Client: My target is the peptidase S74 domain of a probable tail spike protein from Klebsiella phage 0507-KN2-1.

Target sequence: SDVHYKMDIVELNDAEIECAKACAKLYRRYKLKTAVAIKGEDGARYHVGTIAQLVMQAFTDAGLDWTKYGIITYESWEASDAVVETVGAVYDEEGNELVPETIMVVTPAKEAGEIYMVRYDEFNSFVMAGQEARLQALEEK

Starting minibinder, 94 residues: DKEKERKLIKYLKKRSKKIIKLFKNSKNGKKLIKILSKPDPVFTAETVILLREILQEGGFSPSARQTLLSFGAAVNVLLPLRGDHSHSFFFFNN

Folding the sequences together gives this model.
């Protein structure tokens, strides 16, 4: 992307390269808990990715502060009540109720929560830089 | 009750014309219209799923949203009368 929007442009340092090499070992296969709950164990598909907390630990082990990098993001939210709408009853020609007055949940209630996420474009670029360094070392042997 | 079932189906067929008009440009609405445009439409759990997906797209007037919700409420009453107790839509649950 455009250099005119960037500053402090430097190569990754030795600690960052070693961290990137460690991160290459953190890809995992997993299932999402929500998919298993909805579709069952057999219906939920495998995903290949990584675990934010493992990546955070790799940074710490390398002496790096993961909060300084865009690779890991954090989001939290407060509990919120359901948003509902009332739908009026429907009657037949004789005045008999066909459909009762119904309170419909438009937006479900949400419990407070938090999530750590990995920005895969940045994570994969970081890992690729570490692998390039490995390849260069091998080529120099 | 088969008489209530027949009245609900008549009501839903009548309302289907308004649903088609209101949601013809919706991505999920096109799937619903395919079901509703048949001469003898079948209302199933898939119908309720499509209604929910349309609702989640957003961008509708309050009147259009109320029309969609009212239609869904009627389908939700119809399905148990036919013995279909296999589906419960949370946004229709009280």
């Amino acid at each position: 992307s455009d250099v005119h929007y960037k500053m402090d442009i430097v190569e990754l340092n030795d600690a960052e390269i070693e961290c990137a090499k460690a991160c290459a070992k953190l890809y995992r296969r997993y299932k999402l808990k929500t998919a298993v709950a909805i579709k069952g164990e057999d219906g939920a598909r495998y995903h290949v990715g990584t675990i934010a907390q493992l990546v955070m630990q790799a940074f710490t082990d390398a002496g790096l502060d993961w909060t300084k990098y865009g690779i890991i993001t954090y989001e939290s939210w407060e509990a919120s009540d359901a948003v509902v709408e009332t739908v009026g009853a429907v009657y037949d020609e004789e005045g008999n109720e066909l459909v009762p007055e119904t309170i419909m949940v438009v937006t479900p209630a949400k419990e407070a929560g938090e999530i750590y996420m990995v920005r895969y474009d940045e994570f994969n670029s970081f890992v690729m830089a570490g692998q390039e360094a490995r390849l260069q070392a091998l080529e120099e042997k | 009750d088969k008489e209530k079932e027949r009245k609900l189906i008549k009501y839903l067929k009548k309302r289907s014309k308004k649903i088609i008009k209101l949601f013809k440009n919706s991505k999920n609405g096109k799937k619903l219209i395919k079901i509703l445009s048949k001469p003898d439409p079948v209302f199933t759990a898939e119908t309720v799923i499509l209604l929910r997906e349309i609702l989640q797209e957003g961008g509708f007037s309050p009147s259009a949203r109320q029309t969609l919700l009212s239609f869904g409420a009627a389908v939700n009453v119809l399905l148990p009368l036919r013995g279909d107790h296999s589906h419960s839509f949370f946004f229709f649950n009280n």

What is the site like?

Consultant: It spans target E85 to P108: valine-rich strands carrying M104, and a connecting loop with L98 and the acidic D92, E93 and E94. All structures and outcomes here are computed predictions, plausible but unconfirmed by measurement.

Client: Each step is made on the current lead and compared with it, beginning with the starting design. What does K7R do?

Consultant: It is expected to reduce affinity. Binder K7, in helix 1, forms salt bridges with target D92 and E94 and rests against L98. The arginine variant cannot be placed reliably, so its contacts offer no explanation.

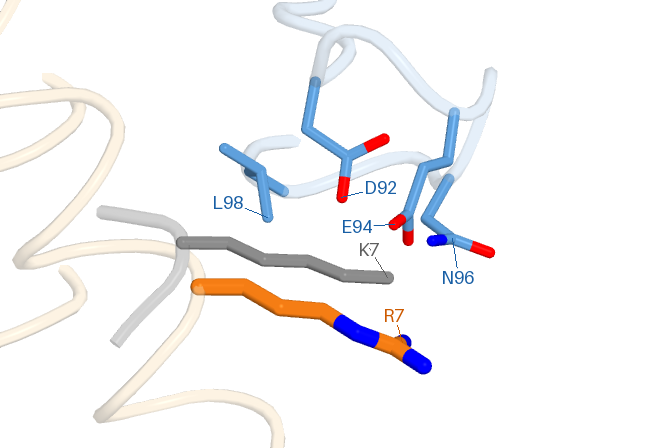
K7R near target D92, E94 and L98, with the old side chain gray, the new one orange and target residues blue. Throughout, dashed lines are the polar contacts of just the one model drawn; the text follows the consensus of the predictions, so the two can differ.

Client: And I20V?

Consultant: The ranking hardly moves. Neither side chain at this helix 1 position keeps contact with the target, and the starting design remains the current lead.

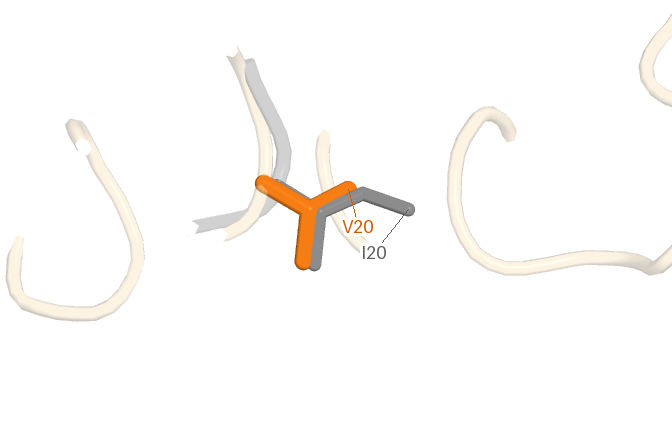
I20V, with no target residue close enough to draw.

Client: What about V48L/S70K/F92I?

Consultant: This variant is predicted to bind far more tightly and becomes the current lead. In helix 4, S70 only grazes target V87, whereas K70 lies against target G88 and V90, probably using its long hydrocarbon stem. In the binder's tail loop, F92 contacts target M104; I92 instead packs against target I103 and V105 and makes backbone hydrogen bonds to T102 and I103. Position 48, in helix 3, makes no lasting contact, though nearby R52 now reaches the target. No single mutation can take the credit.

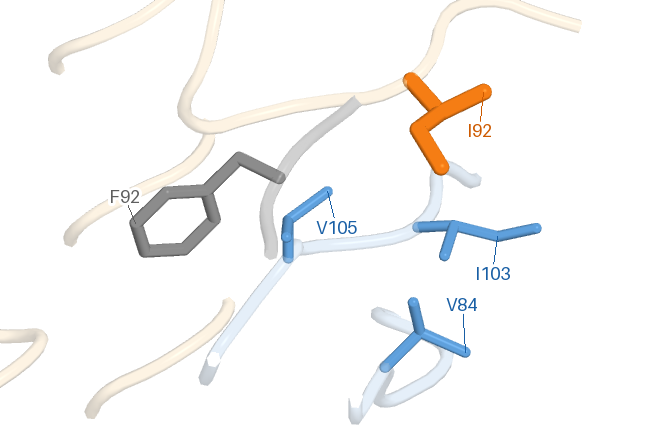
F92I with target V84, I103 and V105, the old binder laid onto the new pose.

Client: How does K10R/K70S/A74L fare?

Consultant: The modelled interaction gets weaker. Binder position 10 loses its salt bridge to target E93, and S70 only skims the surface K70 covers. L74 adds contacts with target V90, L98 and V99, but binder K4, K7 and L8 all leave L98, so the leucine may be crowding helix 1.

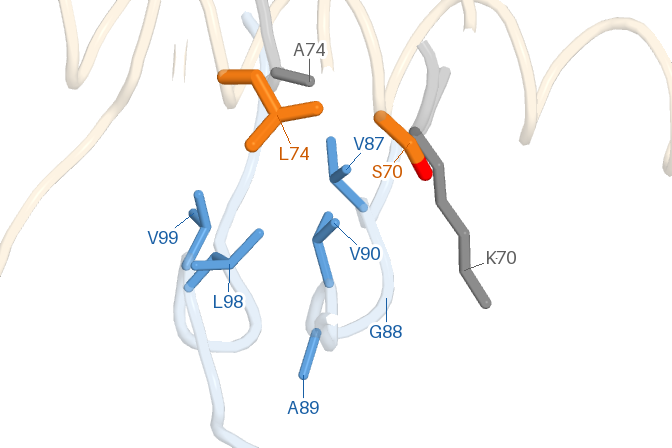
K70S/A74L beside target G88, V90, L98 and V99.

Client: And R52N/K70Y/V77W?

Consultant: It ranks lower. Binder R52 lies against target M104 and V106 and hydrogen-bonds to the V105 backbone, while the shorter N52 scarcely reaches V106. Y70 still covers target G88 and V90, and W77 trades target V99 for P100 and T102. Lost reach at 52 is one plausible cause.

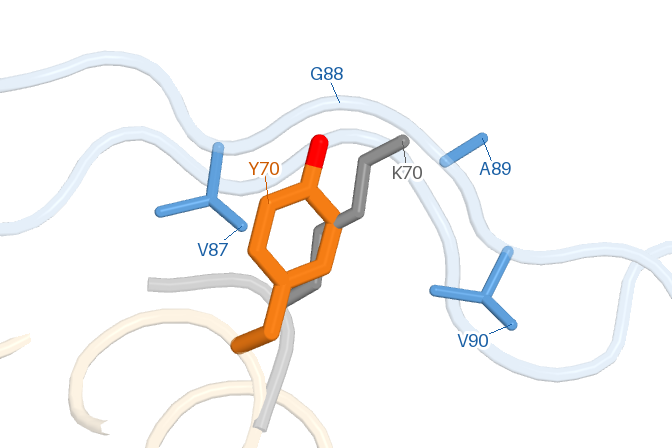
K70Y beside target V87, G88 and V90.

Client: What happens with K7M/F90I/I92M?

Consultant: Predicted affinity is about the same. M7 keeps target L98 but loses the D92 salt bridge, and I90 adds contact with target M104. Both tail positions retain their backbone hydrogen bonds, which may explain the tolerance.

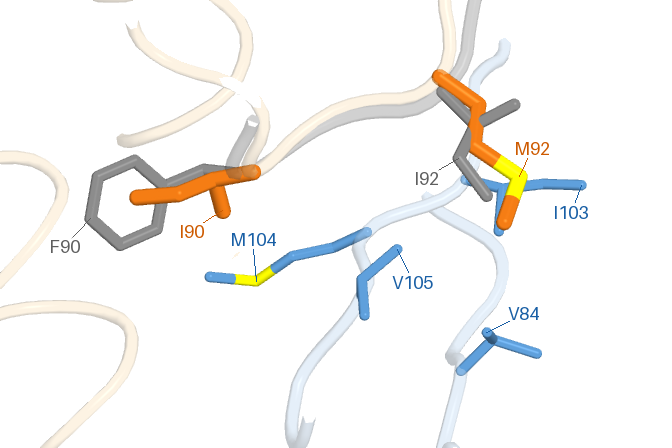
F90I/I92M beside target I103, M104 and V105.

Client: What about L55Y?

Consultant: It ranks level with the current lead. In helix 3, L55 touches target M104 and V106. Tyrosine keeps V106 and swaps M104 for a hydrogen bond to target E85, apparently an even trade.

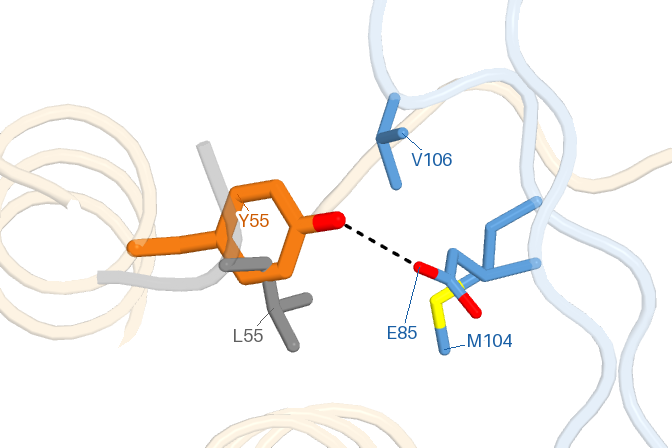
L55Y among target E85, M104 and V106.

Client: And R15E?

Consultant: It is expected to enhance affinity slightly, and is carried forward. Neither residue at this helix 1 position holds on to the target, and helix 3 even sheds some contacts, so the interface does not explain the gain.

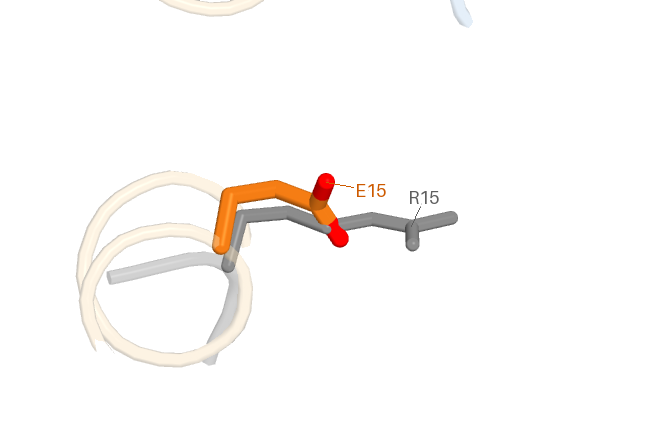
R15E, with no target residue within drawing range.

Client: What does A45P/K70S/S86K do?

Consultant: It is predicted to weaken binding greatly. Binder positions 45 and 86 have no stable target contact before or after, while S70 again gives up packing against target G88 and V90. Proline might also disturb helix 3, but this step cannot separate the effects.

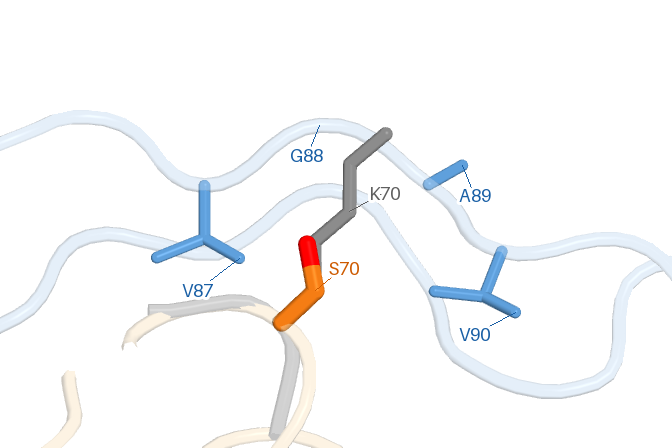
K70S next to target V87, G88 and V90.

Client: And I92F alone?

Consultant: The modelled interaction is essentially unchanged, so I92 stays. Phenylalanine loses packing against target I103 but keeps V105 and the backbone bonds to T102 and I103. This suggests the earlier gain does not depend on isoleucine.

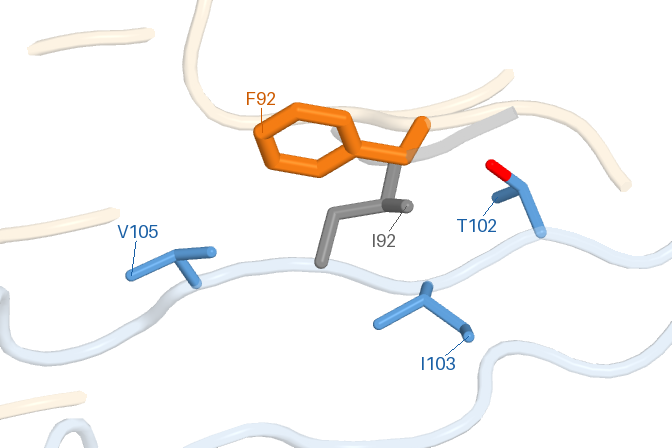
I92F beside target T102, I103 and V105.

Client: How about L8Y/F91N/I92M?

Consultant: That design is predicted to bind more weakly. Y8 adds a hydrogen bond to the target L98 backbone, but N91 loses the packing of F91 against target T102 and M104. M92 shifts toward target A82 and V84, and binder positions 90 and 92 lose their backbone bonds. Since M92 keeps those bonds in an earlier step, F91N is a likelier suspect.

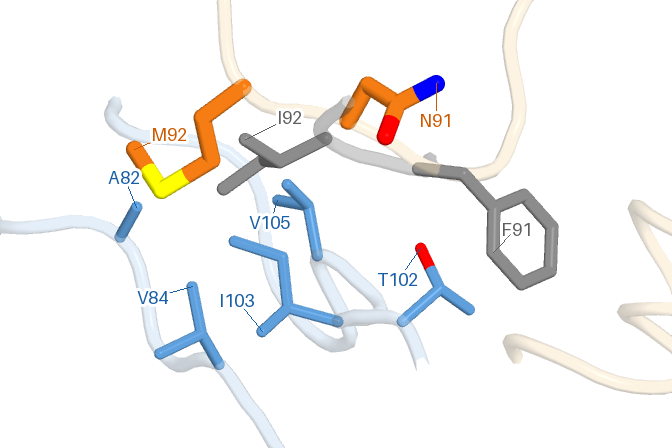
F91N/I92M with target A82, V84, T102 and V105, the old binder laid onto the new pose.

Client: What does Q56T do?

Consultant: It is expected to reduce affinity. Q56, in helix 3, rests against target V106 and hydrogen-bonds to its backbone. Threonine only brushes V106 and T107, and is probably too short to make that bond.

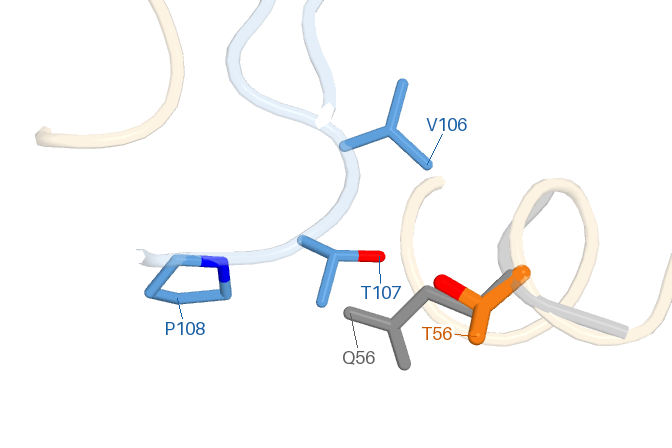
Q56T near target V106, T107 and P108.

Client: And R6K/K7R/L48V?

Consultant: Predicted binding holds steady, so nothing is carried forward. Binder positions 6 and 48 stay off the target. Here R7 matches lysine, pairing with target D92 and E94 and touching L98, so the effect of K7R seems to depend on its background.

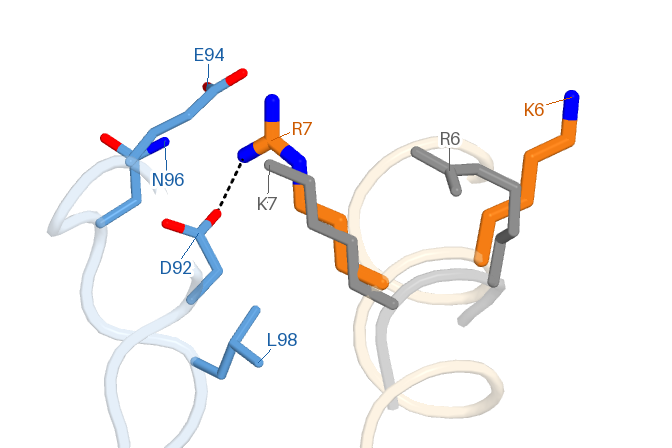
R6K/K7R with target D92, E94 and L98.

Client: What about L22E/K70S/I92V?

Consultant: It ranks far lower. S70 loosens contact with target G88 and V90, and binder Q66 loses its hydrogen bonds to the target T86 and G88 backbone. V92 keeps its backbone bonds but no longer packs against target I103 and V105. Position 22 is outside the interface, though a charge there could unsettle the binder's fold.

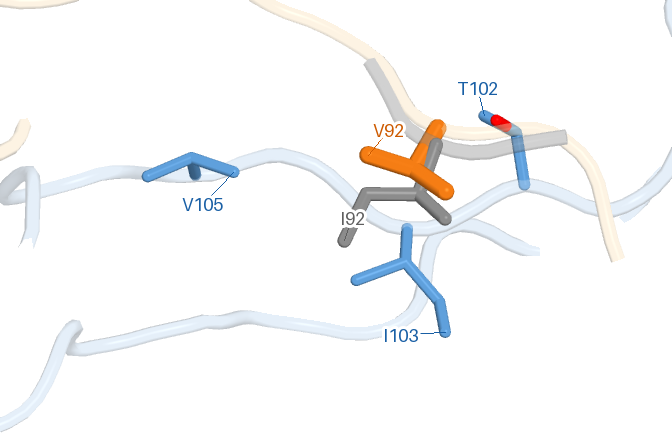
I92V beside target T102, I103 and V105.

Client: How does K4L/K7R/L51V fare?

Consultant: The modelled interaction gets slightly stronger, making this the current lead. L4 touches target L98 as lysine does, perhaps as a better hydrophobic match, and R7 preserves the salt bridges to target D92 and E94. In helix 3, V51 meets target M104, where L51 has no consistent contact. Any of these could contribute.

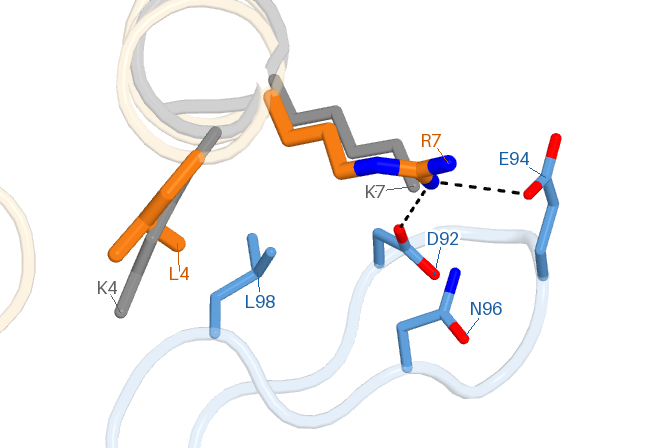
K4L/K7R near target D92, E94 and L98.

Client: And R7K/L69F/A73I?

Consultant: It is predicted to bind far more weakly, and no dependable pose emerges. In the current lead, binder L69 nestles among target E85, V87 and M104, with A73 just reaching target V87, V99 and T102. Lysine serves at position 7 in earlier leads, so crowding from helix 4 is a reasonable guess.

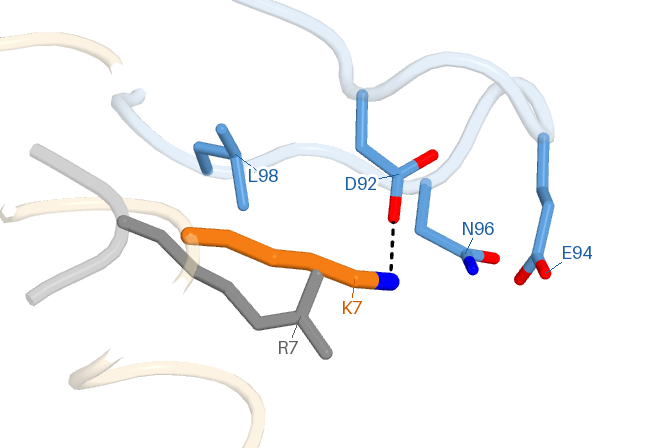
R7K near target D92, E94 and L98.

Client: What happens with Q56T/F90W/I92W?

Consultant: Expected affinity falls sharply. T56 loses the hydrogen bond to target V106. Both tryptophans touch target M104, but their positions lose the backbone bonds to target T102, I103 and V105. Q56T is unfavorable alone, and the bulky rings may add to that by displacing the tail.

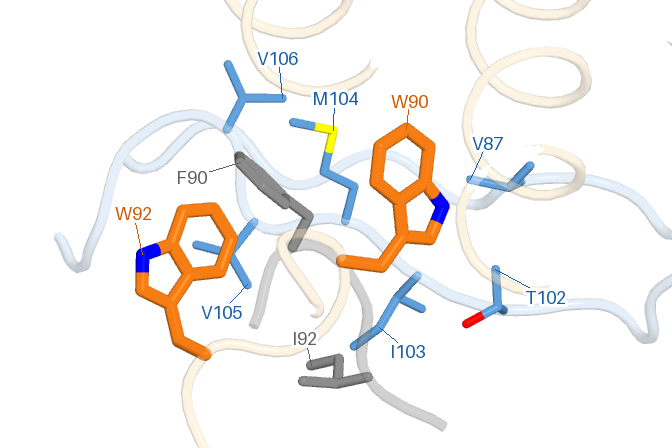
F90W/I92W with target T102, I103, M104 and V105, the old binder laid onto the new pose.

Client: And I92H?

Consultant: It ranks about the same and is not kept. Histidine retains the backbone pairing with target I103, while losing the packing there and the bond to target T102. That pairing seems to matter more than the side chain.

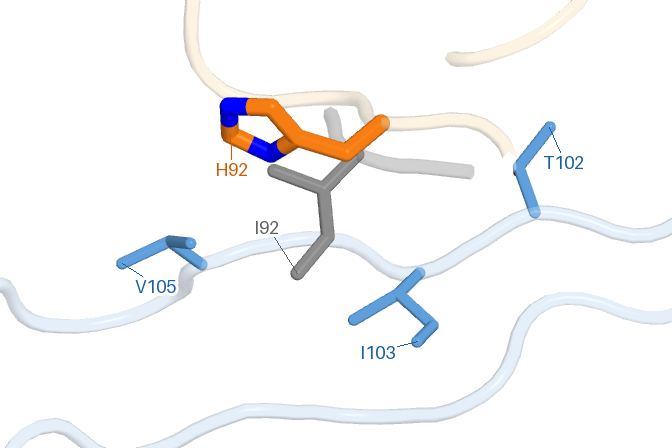
I92H beside target T102, I103 and V105.

Client: Which design is best overall?

Consultant: The one carrying K4L/K7R/R15E/V48L/L51V/S70K/F92I. It is predicted to bind far more tightly than the start, with moderate confidence in its modelled interface.

Its sequence: DKELERRLIKYLKKESKKIIKLFKNSKNGKKLIKILSKPDPVFTAETLILVREILQEGGFSPSARQTLLKFGAAVNVLLPLRGDHSHSFFFINN

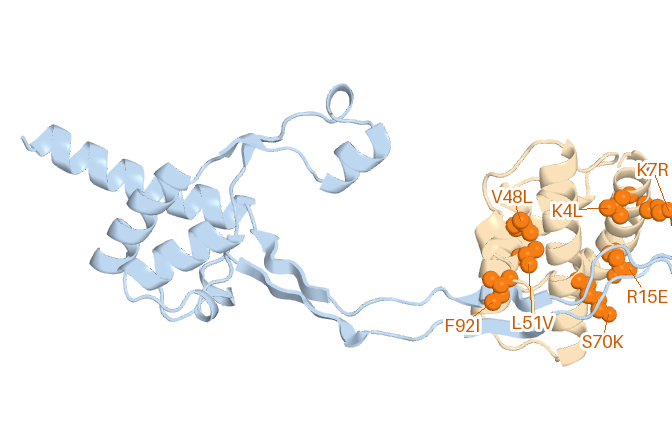
The whole final complex, target pale blue and binder pale orange, with side chains that differ from the start as orange spheres.

Client: So what does this target want from a binder?

Consultant: At the target's loop, the predictions favor hydrophobic binder residues at 4, 8 and 11 around target L98, with positive charges at 7 and 14 facing target D92, E93 and E94, although the charge at 7 appears negotiable.

Along the strands, they favor binder V51, L55 and a long R52 over target M104 and V106, with Q56 reaching the V106 backbone. Helix 4 supplies R65 for target E85, Q66 for the target backbone, L69 and V77 for hydrophobic packing, and K70 across target G88 and V90. The binder's tail does best pairing its backbone at 90 and 92 with target V105 and I103, while F91 covers target T102 and M104. Position 92 accepts several side chains.

The clearest thing to avoid is shortening Q56 to threonine. The predictions also disfavor serine at 70, asparagine at 52 or 91, extra bulk at 69, 73 or 74, and tryptophans in the tail, though those warnings all come from combined mutations.